# A helical minibinder against ATP synthase subunit delta

The binder covers a helical surface in the N-terminal part of ATP synthase subunit delta from Gammaproteobacteria. Aliphatic and aromatic side chains make up much of this surface, with acidic and basic residues alongside them.

Target sequence: MLNRTTLARPYARAVFEVARDAGRLAEWSNSLSFAAAVASSPDIQQFSGDPRVGREQLLALIMDLGGDRFDESMANFLKVLMNYDRLELLPEIAAQYEFYRREAEARLKVQVSSAMPMSDEESDRLVERLKARFGRDIDLQVDVDESLIGGAVIRAGDQVIDGSVRGRLEQLGRQLAR

Starting binder sequence: MSLKEINEVIEMLQDQFAKIAKQLILNFGSKNPSPDFKKDIKNLEEEMEKLKKELDEYVEMQKDHIEIYGPNQ

This is the structural model for those sequences.
């Protein structure tokens, strides 16, 4: 048990980072869960425990049962595990992948559109204020939108905080047109 | 070596291992590999094998240490 957790961690980190960078976290959750379920099955474990059944045969079985569930990169990951005789780690890898995914989803993704470029000091200050407001770690992305005239629009999940000069003028315009 | 030192080396090896594994996954995913693709993959696999060997050795040291001294020694 201890050895499996330690040995699985670098694979779980690698596959998580590839999935995150490609924007395929949910798809790869499904693929890994399937591969892990096949690898965990008592019938499959009995099959792979036979000394005449090699890792290549286990991979071929997983790939055959999976069909089109595996994109090219996931298939490459399974081949890496086969090459290093680590297919048996799939259940632990899948479990650690879900831990990394939950940890990443706990970070609040915040998009900021700013009328002016933000300095590193301004960005750091904004991150601290957003942490205090939302009680979560912040993943900040900033772009410049000069049409805001001044200030910034902050988009966090379903919430929008429009602190721009443009937004105040629009709000005032609506109030006067009532 | 103390258990703390063994664990620190394991963590360092895990970090290095993950970086190489990520590169292997990404390079096998290429649909139009460069002429040097096979040489680059071989180099990554050799480094990965070295890291795997080192990680296996330290995991065994960790196991032996815990069996002799317990998990908090």
């Amino acid at each position: 048990m201890l050895n499996r957790t330690t040995l699985a961690r670098p694979y779980a980190r690698a596959v998580f980072e590839v999935a995150r960078d490609a924007g395929r976290l949910a798809e790869w959750s499904n693929s890994l869960s399937f591969a892990a379920a096949v690898a965990s099955s008592p019938d499959i474990q009995q099959f792979s425990g036979d000394p005449r059944v090699g890792r290549e045969q286990l991979l071929a079985l997983i790939m055959d049962l999976g069909g089109d569930r595996f994109d090219e990169s996931m298939a490459n990951f399974l081949k890496v595990l086969m090459n290093y005789d680590r297919l048996e780690l799939l259940p632990e890898i899948a479990a650690q992948y879900e831990f990394y995914r939950r940890e990443a989803e706990a970070r609040l993704k915040v998009q900021v559109s700013s009328a002016m470029p933000m300095s590193d000091e301004e960005s750091d200050r904004l991150v601290e204020r957003l942490k205090a407001r939302f009680g979560r770690d912040i993943d900040l992305q900033v772009d410049v939108d000069e049409s805001l005239i001044g200030g910034a629009v902050i988009r966090a999940g379903d919430q929008v905080i429009d602190g721009s000069v443009r937004g105040r003028l629009e709000q005032l315009g609506r109030q006067l047109a009532r | 070596m103390s258990l703390k030192e063994i664990n620190e080396v394991i963590e360092m090896l895990q970090d290095q291992f993950a970086k190489i594994a990520k590169q292997l996954i990404l390079n096998f995913g290429s649909k139009n590999p460069s002429p040097d693709f096979k040489k680059d993959i071989k180099n990554l696999e050799e480094e990965m094998e070295k890291l795997k060997k080192e990680l296996d050795e330290y995991v065994e040291m960790q196991k032996d240490h815990i069996e002799i001294y317990g998990p908090n020694q």

The binder has 73 residues. Its first helix lies along the target from T6 to D21, the following loop meets target N76 and V80, and its second helix runs from target Y84 and R86 toward L7 and N3. All structures and binding changes here come from a computational assessment of predicted interfaces, not from measurements. Each mutant is built on, and compared with, the best design so far, called the baseline.

## The target's N-terminus and the patch around Y84

Q62I replaces a glutamine on binder helix 2 that only grazes target T6. Predicted affinity decreases sharply. The mutant cannot be placed on the target with confidence, so its contacts offer no explanation, although a short, branched, nonpolar side chain may suit this position poorly.

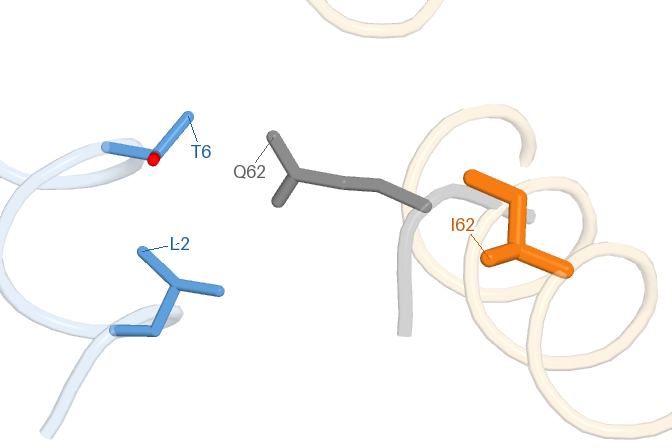
Q62I is laid onto the earlier design's pose near target L2 and T6, with the old side chain in gray, the new one in orange and target residues in blue. These views use one predicted model apiece and draw its polar contacts as dashes; the text counts only contacts that most of the models share.

L24K puts a lysine on helix 1, where leucine makes slight contact with target V80 and Y84. This replacement decreases predicted affinity. The lysine rests against V80 and hydrogen-bonds to Y84, while binder M48 loses contact with target Y11. The new bond may not repay the cost of bringing a charge onto a largely nonpolar patch.

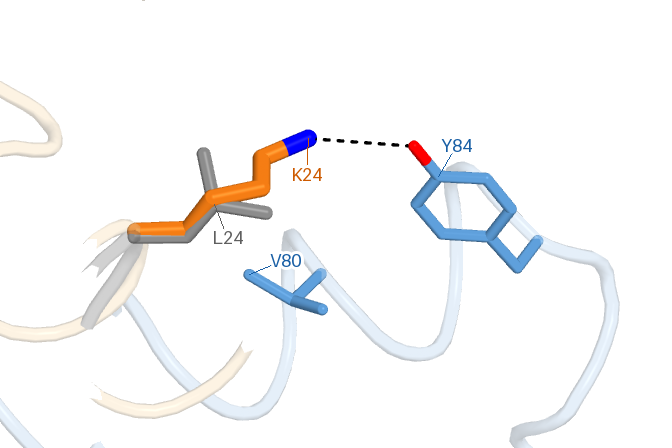
L24K is shown with target V80 and Y84.

M48L changes a helix 2 methionine that lies against target Y11 and Y84. Predicted affinity stays about the same, and the baseline is retained. Leucine keeps only the Y84 contact, but binder E49 now also leans on that ring, which may offset the loss of Y11.

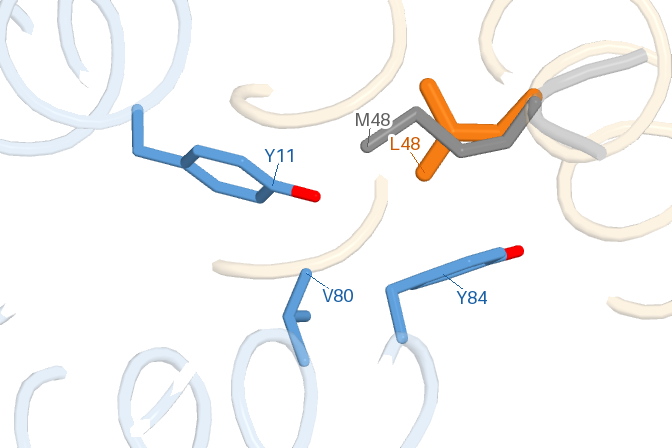
M48L is shown with target Y11, V80 and Y84.

M48I/K52M alters the same methionine together with a lysine that touches target Y84 and sits near the like charge of target R86. There is no appreciable change in predicted affinity, and neither replacement is kept. Binder I48 contacts Y84 alone, while M52 meets both Y84 and R86. Relief of repulsion could balance the lost Y11 contact, or both effects could be small.

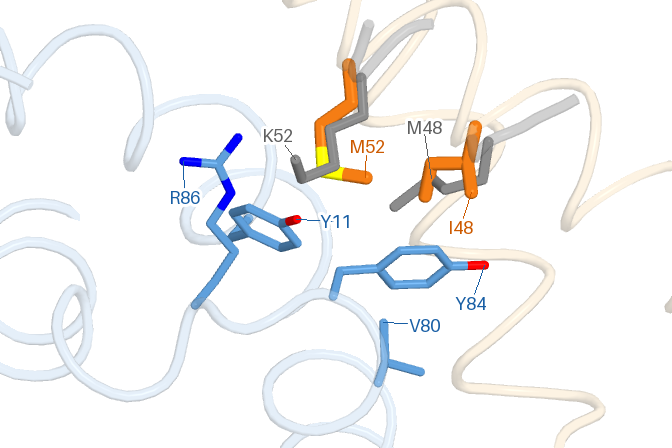
M48I/K52M is shown with target Y11, V80, Y84 and R86.

## The surface under helix 1 and the loop

K22M replaces a helix 1 lysine that forms salt bridges with target E17 and D21, rests on E17 and V18, and lies close to positively charged R20. Predicted affinity decreases. Methionine makes nonpolar contacts with target A14, E17 and V18 but cannot pair with the acids. The salt bridges appear to be worth more than added packing and reduced repulsion from R20.

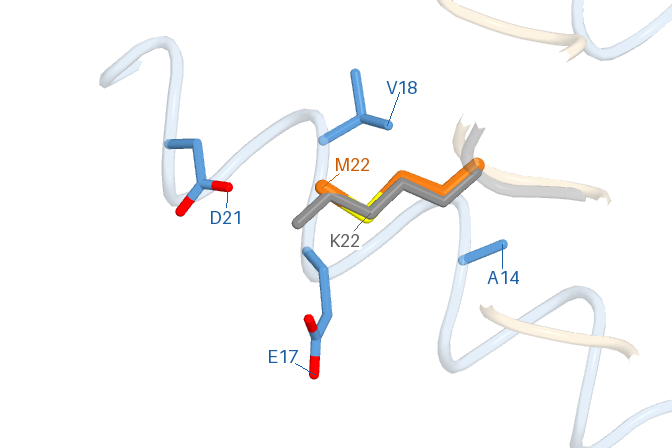
K22M is shown with target A14, E17, V18 and D21.

F28L affects the binder loop, where phenylalanine contacts target N76 and V80 and its backbone hydrogen-bonds to N76. Predicted affinity increases, and this mutant becomes the baseline. Leucine retains only the packing against N76 in this model. The contacts do not explain the gain, though a smaller hydrophobic side chain may fit the loop more easily.

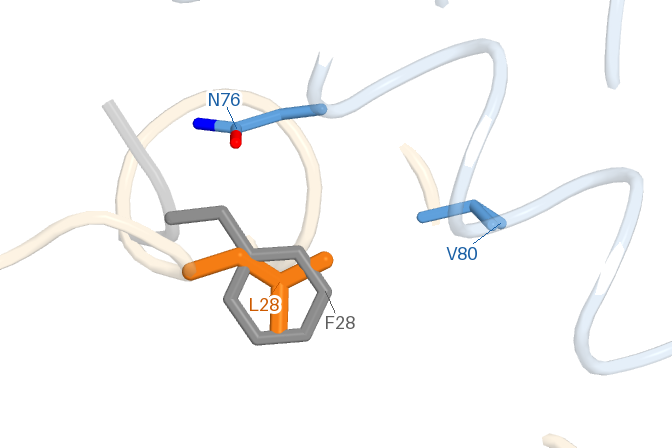
F28L is shown with target N76 and V80.

## The region around target Y11 and R86

E49D/D56P changes two acids on helix 2: E49 brushes target Y84, and D56 forms a salt bridge with target R86. The result is a large decrease in predicted affinity. Binder D49 still brushes Y84, whereas P56 contacts target L7 and the salt bridge is gone. Binder K52 gains a hydrogen bond to the Y84 backbone and no longer crowds the R86 charge. The lost ion pair and proline's tendency to disrupt helices are plausible causes, but a contribution from E49D cannot be excluded.

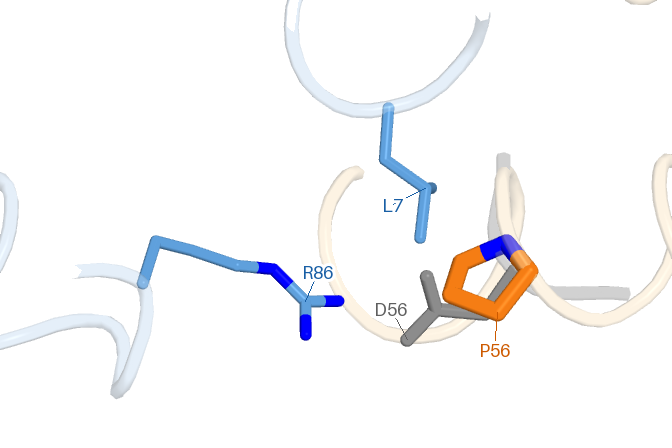
D56P is shown with target L7 and R86.

F17Y/K52E adds a hydroxyl to a helix 1 ring that sits on target P10 and Y11, and reverses the charge of the lysine beside target Y84 and R86. Predicted affinity is essentially unchanged, so the baseline stands. Binder Y17 keeps both contacts and hydrogen-bonds to Y11, while E52 trades packing on Y84 for a salt bridge with R86. Binder K22, L24 and L55 gain packing contacts, but E45 loses its backbone hydrogen bond to target Y84, and M48 loses target Y11. These gains and losses may cancel.

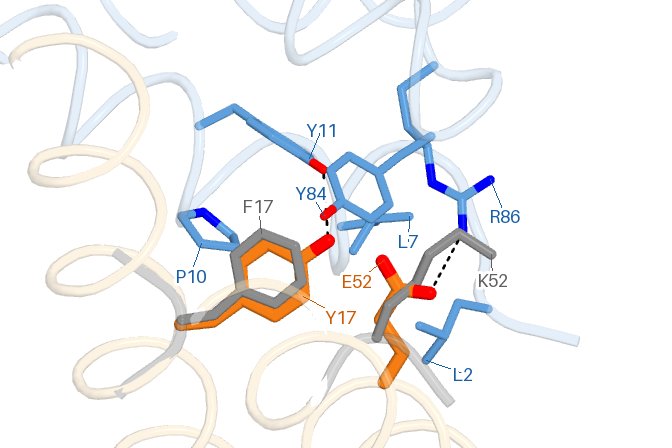
F17Y/K52E is shown with target L2, L7, P10, Y11, Y84 and R86.

D56T changes only the aspartate paired with target R86. Predicted affinity decreases. Threonine forms no salt bridge and makes just a glancing contact with target L7. Both mutants lacking D56 fare worse, which suggests that its charge matters apart from any helix distortion by proline.

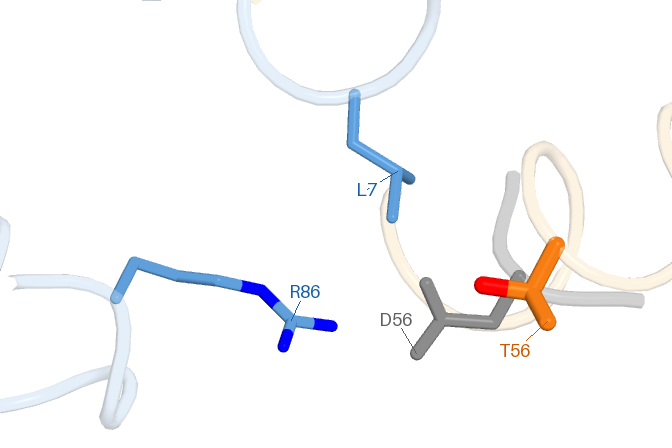
D56T is shown with target L7 and R86.

## The N-terminal edge and the hydrophobic centre

Q62R replaces the helix 2 glutamine, which in the current baseline lightly touches target N3. Predicted affinity increases, and the replacement is carried forward with F28L. Arginine lies against target L2 and hydrogen-bonds to T6. Its long stem and polar tip probably supply a combination of reach and bonding that glutamine and isoleucine lack.

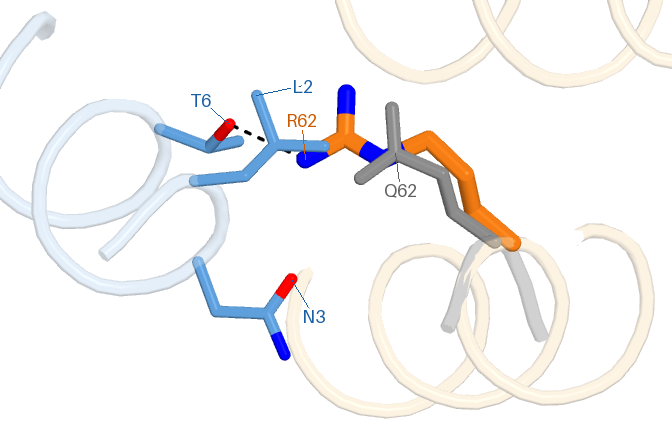
Q62R is shown with target L2, N3 and T6.

I25G/R62M exchanges that arginine and removes the side chain of binder I25. This helix 1 residue nestles among target A14, V18, S73 and F77, with a backbone hydrogen bond to N76. Predicted affinity decreases greatly, and no reliable binding pose emerges. Glycine would be expected to leave a cavity and loosen the helix, while methionine lacks arginine's hydrogen-bonding tip. Their separate effects are unresolved.

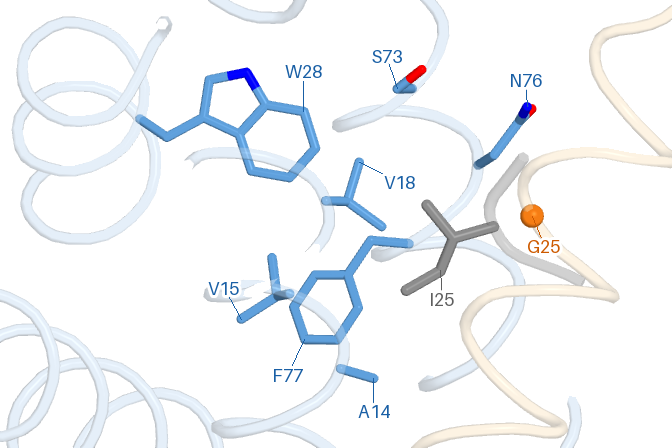
I25G is laid onto the earlier design's pose among target A14, V15, V18, W28, S73, N76 and F77.

M48R/I68K introduces positive charges on helix 2, at the methionine touching target Y11 and Y84 and at an isoleucine with no persistent target contact. A steep decrease in predicted affinity follows, and the binder's placement becomes uncertain. Since leucine and isoleucine are tolerated at position 48, the cost of partly burying a charge there is a reasonable explanation, though I68K may also contribute.

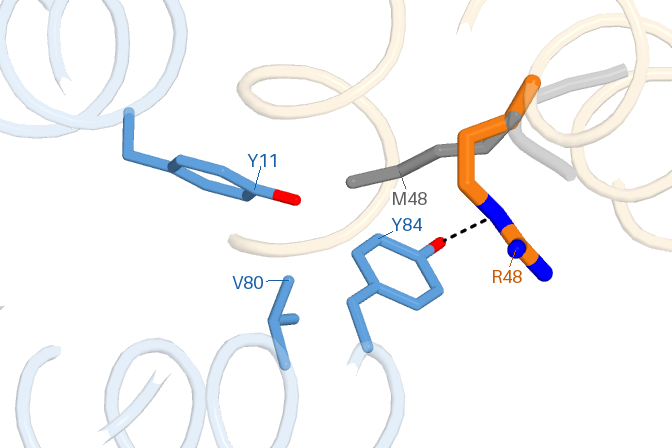
M48R is shown with target Y11, V80 and Y84.

R62Y puts an aromatic ring in place of the arginine that engages target L2 and T6. Predicted affinity decreases markedly. Tyrosine preserves the L2 contact but not the hydrogen bond to T6, suggesting that packing alone is insufficient here.

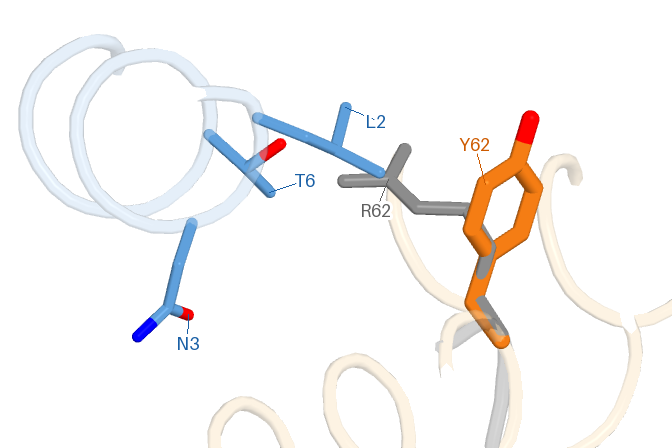
R62Y is shown with target L2, N3 and T6.

R62H exchanges the same arginine, with its L2 and T6 contacts, for a shorter polar ring. This too strongly decreases predicted affinity. Histidine holds no lasting contact with the target, consistent with a need for reach at this position.

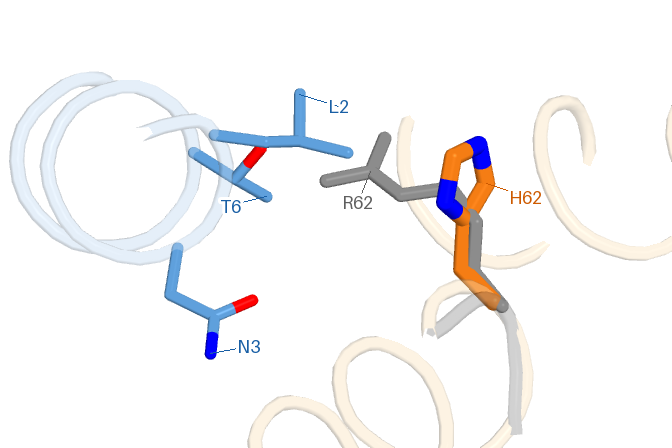
R62H is shown with target L2, N3 and T6.

## Binder positions outside the contact surface

I20V/D40W shortens an isoleucine on helix 1 and replaces an aspartate on helix 2 with tryptophan. Neither original residue consistently touches the target. Predicted affinity increases, and the pair enters the baseline. The new residues make no steady target contact either, so direct contacts do not account for the gain. An effect on the binder's own fold is possible, and neither replacement can be credited alone.

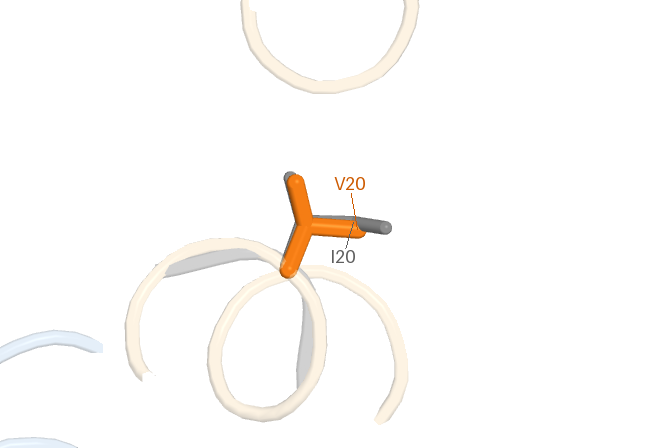
I20V is shown with no target residue close enough to be drawn.

## The interface as a whole

The best design in the series is I20V/F28L/D40W/Q62R. Its predicted affinity is much higher than that of the starting design, and its interface is modelled with confidence. In this model, binder R62 hydrogen-bonds to target N3 as well as T6, and the L28 backbone hydrogen-bonds to target N76.

Final binder sequence: MSLKEINEVIEMLQDQFAKVAKQLILNLGSKNPSPDFKKWIKNLEEEMEKLKKELDEYVEMRKDHIEIYGPNQ

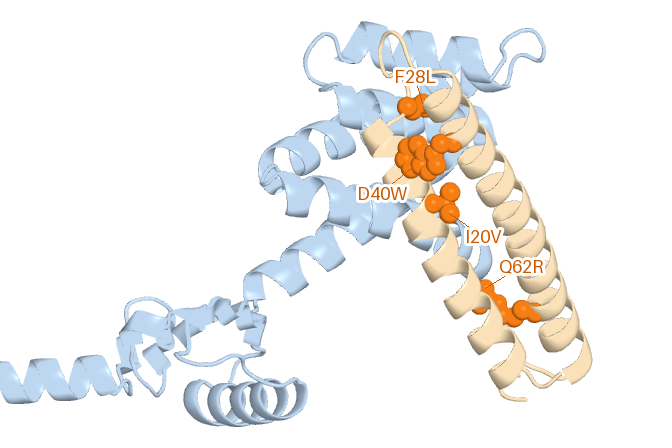
The final complex is shown with the target in pale blue, the binder in pale orange and side chains that differ from the start as orange spheres.

The predictions favor a nonpolar centre bordered by complementary charges. Binder F17, A18, I25 and L26 cover the patch formed by target P10, Y11, A14, V18 and F77, while L55 and V59 extend the packing toward the target's N-terminus. Binder position 48 accepts methionine, leucine or isoleucine against target Y84, and leucine is preferred to phenylalanine at position 28.

Around this centre, the predictions favor lysine at binder position 22 for target E17 and D21, aspartate at 56 for target R86, and arginine at 62 to reach target L2, N3 and T6. Binder Q14 and D15 add polar links to target T6 and R13, although neither is varied here. V20 and W40 are supported only as a pair.

The predictions argue against removing the salt bridges at binder positions 22 and 56, placing lysine at 24, or using isoleucine, tyrosine or histidine at 62. Glycine at 25, arginine at 48 and proline at 56 also look unfavorable, though each appears only in a double mutant. An added hydrogen bond or salt bridge need not increase predicted affinity when existing contacts are lost along with it.